# Fitting a minibinder to a nuclear transport factor 2 family protein

How does a small helical binder cover exposed aromatic rings while accommodating the charges around them? That is the problem posed by this site on a nuclear transport factor 2 family protein from the Terrabacteria group, where tryptophans and phenylalanines lie among acidic side chains and arginines, mostly on loops.

Target sequence: MSKETMARAQEGFRAWQSGDFATIEAMLDPLVEWRWFEPGDWDCHSRKDVMNRLRQRSAEGFARGELEFLDAGDDRVIVVAHPAEIGGEDWPSETATLITFSRGRVTTMQDYRTKQEALAAVS

Starting binder, 87 residues: MSEEEIKALQKRKFEELKKLLENLLANPSPMYFEYFIILAEKIIALGKDYDKEIDKLLKIMEERQDAKDVRVVKERVERAREARRRQ

Here is the predicted structure of the unmutated complex.
Amino acid sequence: MSKETMARAQEGFRAWQSGDFATIEAMLDPLVEWRWFEPGDWDCHSRKDVMNRLRQRSAEGFARGELEFLDAGDDRVIVVAHPAEIGGEDWPSETATLITFSRGRVTTMQDYRTKQEALAAVS
Amino acid sequence: MSEEEIKALQKRKFEELKKLLENLLANPSPMYFEYFIILAEKIIALGKDYDKEIDKLLKIMEERQDAKDVRVVKERVERAREARRRQ
């Protein structure tokens, strides 16, 4: 387990929750990828794209729910969210994002529709 | 679940779908599109009763949102309808 990798992920999320986008941007590799649940037009292929996406999702209230952080090994963290806690039973009960760090910066984020899908991806 | 309970559930979910559309139109993001899709899929899985009403919402979306985003939504809706037909 890398305590520093887990702490970096939690720091980034707290910064997002507080609107500190400068801190988040500094954590991202310039060529960071944020891959949607399925490959396509909603994938982000740059730090600029990711920052735009983070600002959009801040308006959704996603960051205000309880989050679970899981050590996924190899400088990876899985963040599990529970959208239904914010928007009610018609929103998804969970989503997950696999975050990969390299040299202290986020290089990849991959969205999964469930915690189990994210866990399966790293086993 | 009775037919009456299913119809009541579809109606309640459709009212929430309209609210999600309002959110999406005010603050478009891929996640609001995904939430809309997921709820639409649930309504479709319950039966055909709201197919025309969902199409009306898709038309509103098509008139006001980026064509690429709307294409994703329409493709997911069609997949859900095809899946229902195969049951």
């Amino acid at each position: 387990m890398s305590k520093e990798t887990m702490a970096r992920a939690q720091e980034g999320f707290r910064a997002w929750q507080s609107g500190d986008f400068a801190t988040i941007e500094a954590m991202l590799d310039p060529l960071v990828e944020w891959r949607w649940f399925e490959p396509g037009d909603w994938d982000c292929h740059s730090r600029k794209d990711v920052m735009n996406r983070l600002r959009q999702r801040s308006a959704e209230g996603f960051a205000r729910g309880e989050l679970e952080f899981l050590d996924a090994g190899d400088d990876r963290v899985i963040v599990v969210a529970h959208p239904a806690e914010i928007g009610g039973e018609d929103w998804p009960s969970e989503t997950a994002t696999l975050i990969t760090f390299s040299r202290g910066r986020v290089t990849t984020m991959q969205d999964y529709r469930t915690k189990q899908e994210a866990l399966a991806a790293v086993s | 679940m009775s037919e009456e309970e299913i119809k009541a559930l579809q109606k309640r979910k459709f009212e929430e779908l309209k609210k999600l559309l309002e959110n999406l139109l005010a603050n478009p993001s891929p996640m609001y599109f995904e939430y809309f899709i997921i709820l639409a899929e649930k309504i479709i899985a319950l039966g055909k009763d709201y197919d025309k009403e969902i199409d009306k919402l898709l038309k509103i979306m098509e008139e006001r949102q980026d064509a690429k985003d709307v294409r994703v939504v329409k493709e997911r809706v069609e997949r859900a309808r095809e899946a229902r037909r195969r049951q």

All structures and binding changes here are computed predictions, not observations. Each variant mutates the running best, initially the starting binder, and its mutations carry forward only if it is predicted to bind better.

## 1. Glu16Phe

Does Glu16Phe bind worse than the running best? Yes, it is predicted to be far worse.

In the binder's first helix, Glu16 sits near target Asp90. Removing that like-charge pairing looks attractive, yet the variant has no reliable docked position. A bulky, nonpolar ring may suit this polar edge poorly.

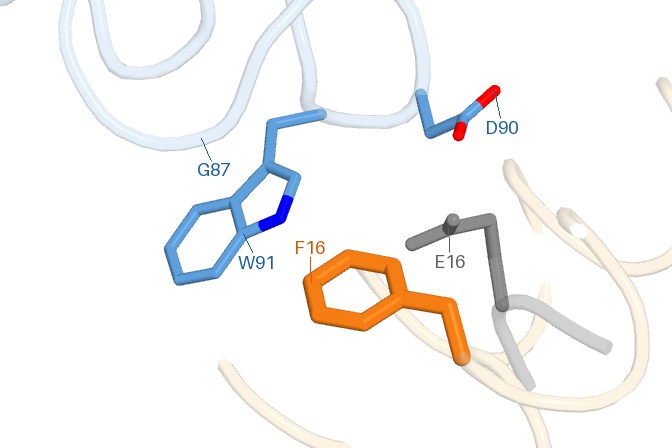
Glu16Phe near target Gly87, Asp90 and Trp91, with the old side chain gray, the new one orange and target residues blue. These views use one predicted model apiece and draw its polar contacts as dashes; the text goes by what most predictions agree on, which may be fewer bonds.

## 2. Tyr35Phe + Val72Leu

Would Tyr35Phe + Val72Leu hurt binding? Yes, predicted binding suffers badly.

Binder Tyr35, in helix 2, rests against target Pro83, Trp91 and Pro92, while Val72, in helix 4, meets target Trp42. After both swaps, the binder's placement is uncertain. The missing hydroxyl or the longer aliphatic side chain could be responsible.

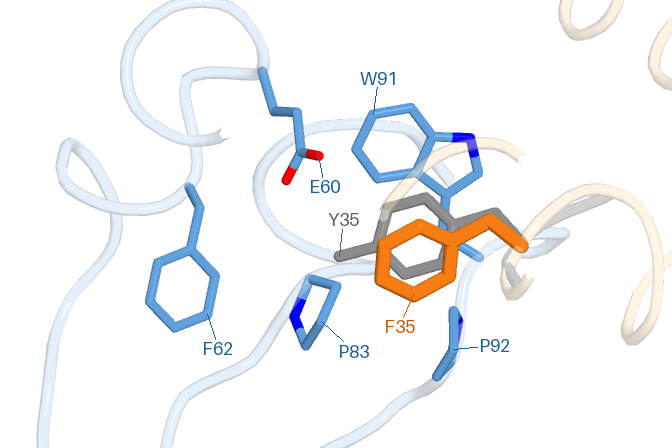
Tyr35Phe overlaid on the earlier pose, near target Pro83, Trp91 and Pro92.

## 3. Arg12Lys + Met31Leu + Tyr32Leu

Does Arg12Lys + Met31Leu + Tyr32Leu gain affinity? No, predicted affinity is about unchanged.

Binder Arg12 forms salt bridges with target Glu89 and Asp90, whereas lysine only grazes Glu89. Binder position 31 trades target Trp36 and Phe37 for Arg57 and Phe62, and position 32 loses its packing against target Glu60 and Trp91. A new hydrogen bond from binder Lys42 to the target's Asp90 backbone may partly compensate.

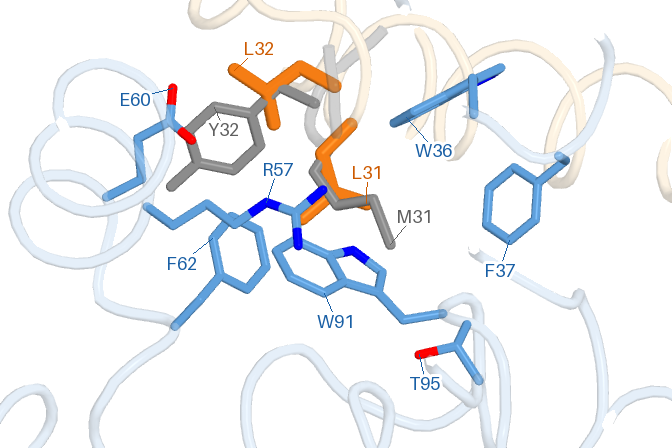
Met31Leu and Tyr32Leu among target Trp36, Phe37, Arg57, Glu60, Phe62 and Trp91.

## 4. Pro30Val + Glu34Thr + Ile37Phe

Does Pro30Val + Glu34Thr + Ile37Phe make the binder less sticky? Yes, less sticky in the model.

In binder helix 2, Val30 keeps proline's contact with target Arg53 but leaves Trp36 and Trp42. Binder Thr34 hydrogen-bonds to target Trp36 but gives up glutamate's salt bridge with Arg113. The binder's new Phe37 reaches target Trp36 and Phe37, apparently without making up for these losses.

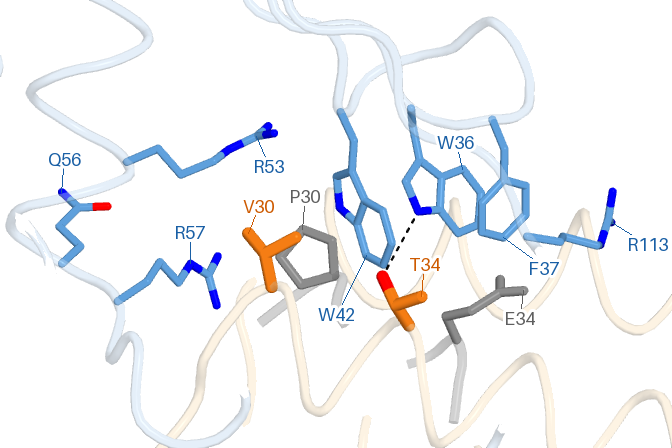
Pro30Val and Glu34Thr near target Trp36, Phe37, Trp42, Arg53 and Arg113.

## 5. Phe33Met

What does Phe33Met do to complex formation? It is predicted to disfavour it strongly.

Binder Phe33, in helix 2, lies against target Trp42. With methionine, no dependable complex emerges. Since both side chains are hydrophobic, this single mutation suggests that the flat, rigid ring matters.

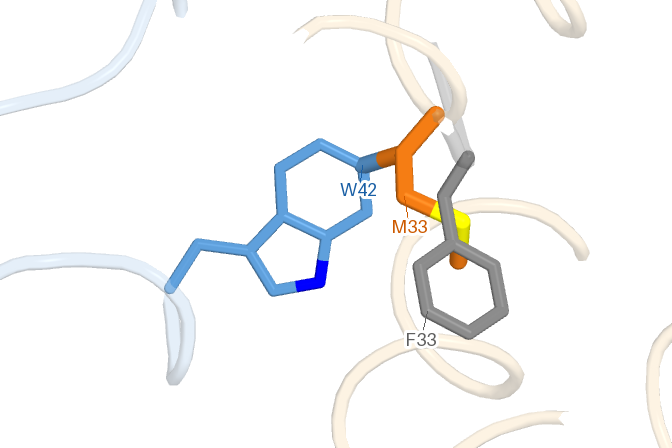
Phe33Met beside target Trp42.

## 6. Ile60Glu + Arg81Tyr

Is Ile60Glu + Arg81Tyr affinity-enhancing, affinity-reducing or neutral? Affinity-enhancing, by prediction, and it becomes the running best.

Binder positions 60 and 81, in helices 3 and 4, have no lasting contact with the target before or after. The contacts do not explain the gain, and neither mutation can be credited alone.

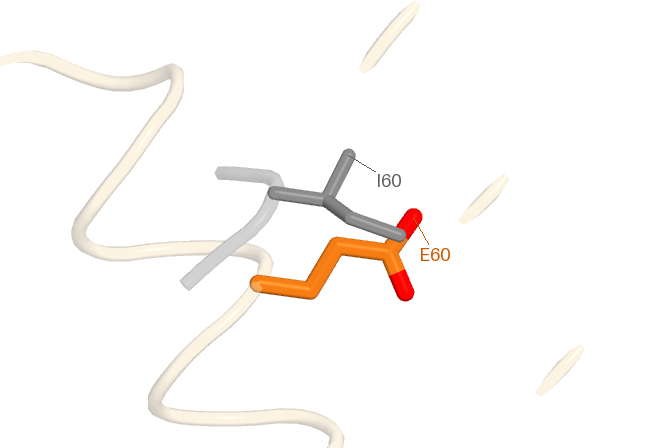
Ile60Glu, with no target residue close enough to draw.

## 7. Ala83Glu

Is Ala83Glu a weaker binder than the running best? No, the two are predicted to be comparable.

Neither alanine nor glutamate at this position in binder helix 4 engages the target, which plausibly makes the added charge easy to tolerate.

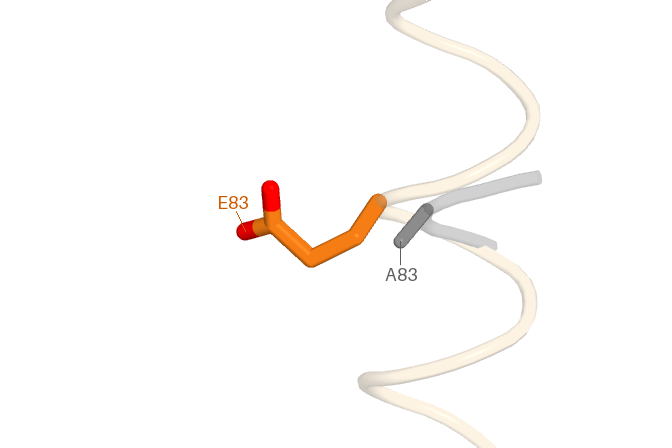
Ala83Glu, with no target residue within drawing range.

## 8. Ser29Asn + Leu39Asp

Would ordering Ser29Asn + Leu39Asp mean sacrificing binding? Yes, the predicted loss is large.

Binder Ser29, just before helix 2, touches target Gln56 and hydrogen-bonds to target Glu60. Binder Leu39 leans on target Asp90, so aspartate there would bring two negative charges together. That repulsion or a poor asparagine fit could explain why the variant cannot be docked convincingly.

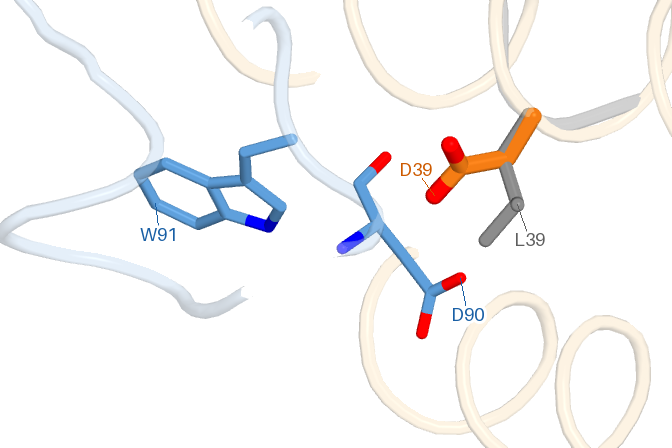
Leu39Asp overlaid on the earlier pose, near target Asp90 and Trp91.

## 9. Leu25Pro + Glu78Lys + Ala83Glu

Does Leu25Pro + Glu78Lys + Ala83Glu raise affinity? Yes, predicted affinity improves, making this the running best.

Binder Pro25 only brushes target Glu60, and binder positions 78 and 83 stay clear of the interface. Nearby in the binder's loop, however, Asn27 gains hydrogen bonds to target Gln56, and Ser29 adds a backbone hydrogen bond to target Glu60. Proline may settle the loop into a useful shape, though it is not tested alone. Ala83Glu, neutral by itself, comes along.

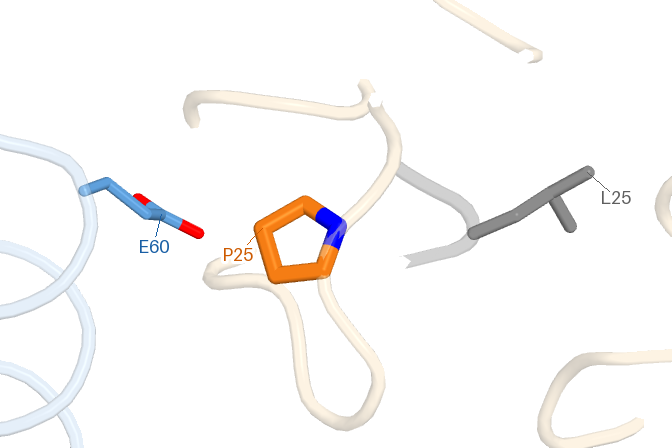
Leu25Pro near target Glu60, with the old binder overlaid on the new pose.

## 10. Arg12Val + Asn27Glu + Leu39Arg

Does Arg12Val + Asn27Glu + Leu39Arg loosen the binder's grip? Yes, it is predicted to be less sticky.

Binder Val12 loses arginine's salt bridges with target Glu89 and Asp90, and binder Glu27 loses asparagine's hydrogen bonds to target Gln56. Binder Arg39 does pair with target Asp90, but binder Lys13 stops doing so. The new bridge seems merely to replace an existing one.

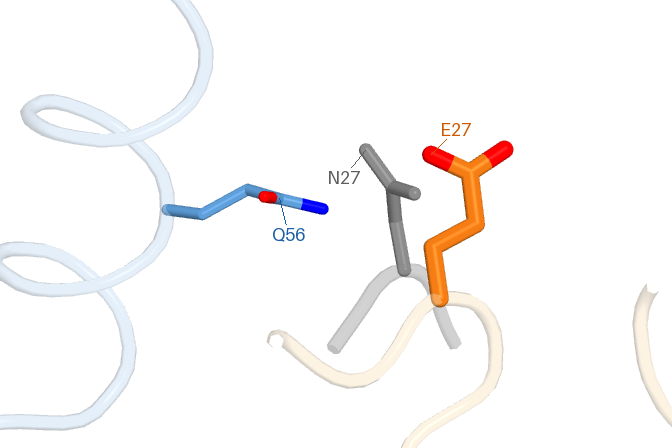
Asn27Glu beside target Gln56.

## 11. Ser29Lys + Pro30Lys + Glu34Leu

How does Ser29Lys + Pro30Lys + Glu34Leu affect complex formation? The complex is predicted to be strongly disfavoured.

The original binder residues hydrogen-bond to target Glu60, nestle among Trp36, Trp42 and Arg53, and bridge to Arg113, respectively. Their replacements yield no trustworthy pose. Long lysines may crowd the start of helix 2, and leucine cannot form a salt bridge.

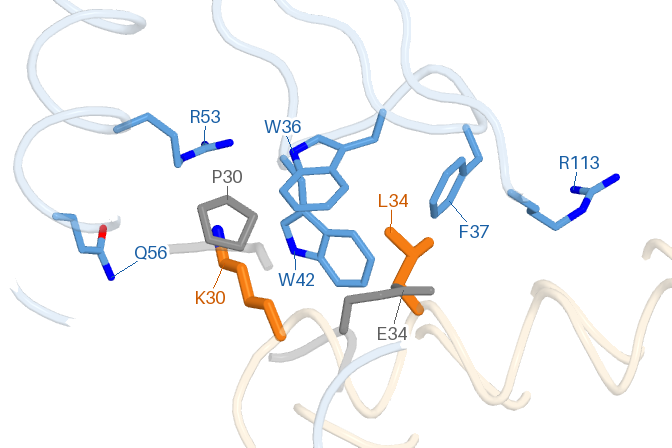
Glu34Leu and Pro30Lys near target Trp36, Phe37, Trp42, Arg53 and Arg113.

## 12. Leu20Tyr + Tyr32Phe

Does Leu20Tyr + Tyr32Phe enhance affinity, reduce it or leave it alone? The prediction is neutral.

Binder Leu20 only skims target Trp91, so little is lost when tyrosine makes no lasting contact. Binder Phe32 retains tyrosine's packing against target Glu60 and adds Phe62, suggesting that the hydroxyl is dispensable in this setting.

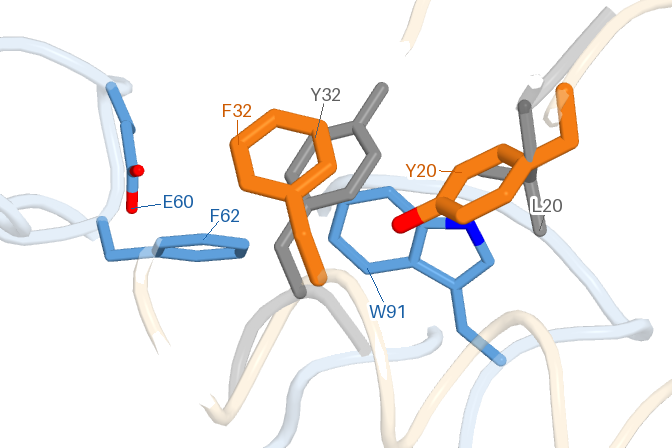
Tyr32Phe and Leu20Tyr near target Glu60, Phe62 and Trp91.

## 13. Pro25Leu + Tyr32Leu + Glu60Ile

Does Pro25Leu + Tyr32Leu + Glu60Ile bind worse than the running best? Yes, worse in the model.

Binder positions 25 and 60 revert to their starting residues, neither holding the target, while Leu32 only grazes target Glu60 and Phe62. The loop hydrogen bonds gained in variant 9 disappear. This fits a shaping role for binder Pro25, although the other mutations may contribute.

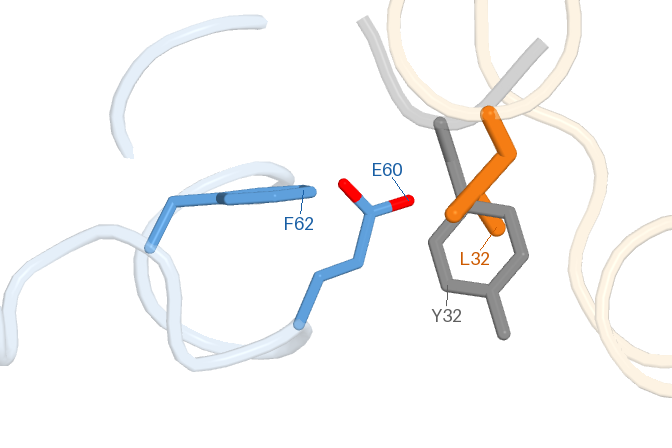
Tyr32Leu near target Glu60 and Phe62.

## 14. Gln65Tyr

Would Gln65Tyr harm binding? No, it is predicted to help, and it becomes the running best.

This binder loop position has no steady target contact with either residue. Elsewhere, binder Lys13 gains a salt bridge with target Glu89, Glu16 a hydrogen bond to the target's Gly88 backbone, and Met31 contact with target Trp91, while a few other contacts fade. The effect appears indirect, and its route is unclear.

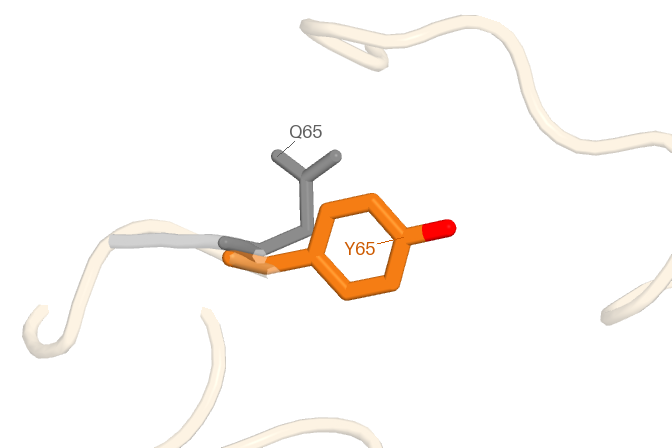
Gln65Tyr, with no target residue near enough to show.

## 15. Arg12Lys + Glu34Arg + Leu39Tyr

Is Arg12Lys + Glu34Arg + Leu39Tyr a gain in affinity? No, predicted affinity falls sharply.

Binder Arg34 still contacts target Trp36 and Phe37, but faces Arg113 with a like charge where glutamate made a salt bridge. This reversal is a likely contributor, and the two bonds just gained by binder Lys13 and Glu16 also vanish. The losses apparently outweigh new links from binder Lys12 to target Glu89 and from Tyr39 to the target's Asp90 backbone.

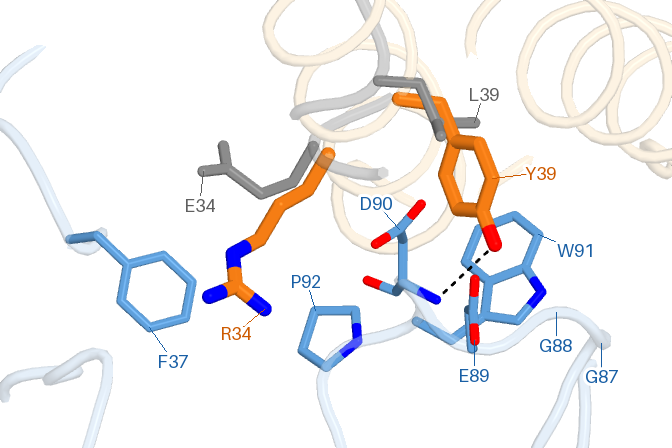
Glu34Arg and Leu39Tyr near target Phe37, Glu89, Asp90 and Trp91.

## 16. Asn27Tyr + Tyr35Trp

Is the binder less sticky with Asn27Tyr + Tyr35Trp? Yes, according to the prediction.

Binder position 27 keeps its backbone hydrogen bond to target Gln56. Binder Tyr35 by now lies along target Gly87, Asp90 and Trp91 and hydrogen-bonds to the Gly88 backbone. Tryptophan reaches target Phe62, Pro83 and Pro92 but loses that bond, and binder Lys13 and Glu16 lose their links to Glu89 and Gly88. The larger ring may fit this loop less well.

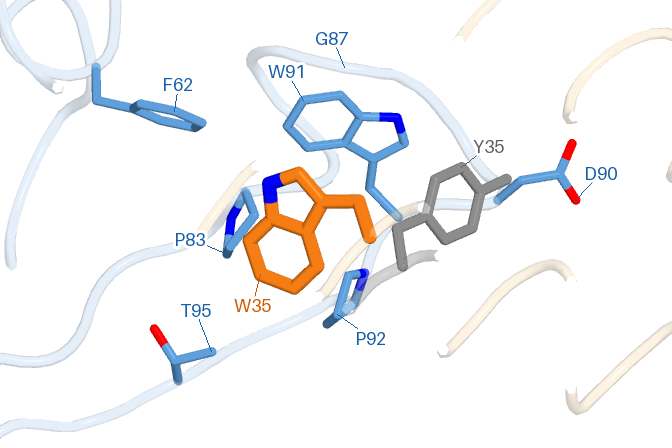
Tyr35Trp among target Phe62, Pro83, Gly87, Asp90, Trp91 and Pro92.

## 17. Tyr32Phe + Lys68Leu + Arg76Tyr

What happens to complex formation with Tyr32Phe + Lys68Leu + Arg76Tyr? It is predicted to be heavily disfavoured.

Binder Phe32 loses contact with target Ile86. In helix 4, binder Leu68 still touches target Asp41 but lacks lysine's complementary charge, while Tyr76 swaps an unfavourable approach to target Arg113 for a hydrogen bond to Glu38. Binder Lys13, Glu16 and Pro28 also lose polar links. Tyr32Phe was tolerated earlier, but blame cannot be assigned.

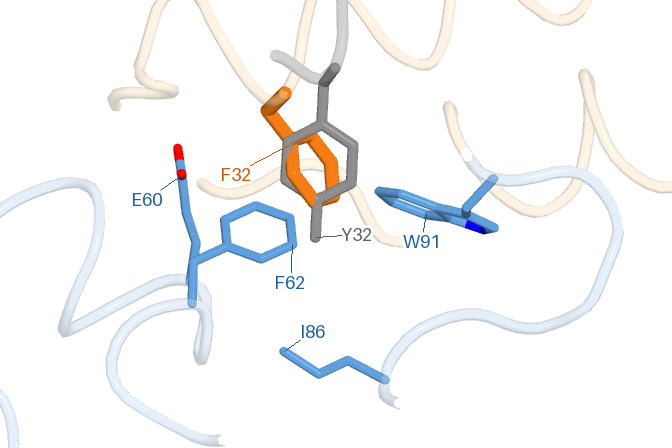
Tyr32Phe near target Glu60, Phe62, Ile86 and Trp91.

## What does this target want from a binder?

The best design overall is variant 14, carrying Leu25Pro + Ile60Glu + Gln65Tyr + Glu78Lys + Arg81Tyr + Ala83Glu. It is predicted to bind far better than the start, with a confidently modelled interface.

Its sequence: MSEEEIKALQKRKFEELKKLLENLPANPSPMYFEYFIILAEKIIALGKDYDKEIDKLLKEMEERYDAKDVRVVKERVKRAYEERRRQ

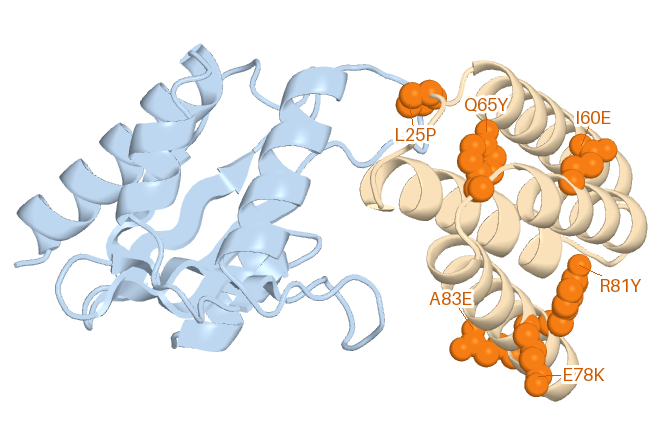
The whole final complex, with the target pale blue, the binder pale orange and side chains that differ from the start as orange spheres.

The predictions favour keeping the interface centred on binder helix 2, since every improvement comes from mutations with little or no direct target contact. That helix offers compact Pro30 to target Trp36 and Trp42, aromatic Phe33 to Trp42, acidic Glu34 to Arg113, and the ring and hydroxyl of Tyr35 to the loop from Gly87 to Trp91. Binder positions 31 and 32 appear more forgiving.

Around this core, the predictions favour small, polar Ser29 facing target Glu60, binder backbone hydrogen bonds to target Gln56, and polar Glu16 near target Gly88. Positive binder side chains meet the target's acids: Lys13 and Lys42 at Asp90, Lys68 and Arg71 at Asp41, and Arg79 at Glu38.

The clearest things to avoid in the binder are Glu16Phe and Phe33Met, each predicted to be very damaging alone. Evidence from combined mutations also argues against enlarging Ser29 or Pro30, removing the negative charge at 34, and replacing Tyr35 or Leu39.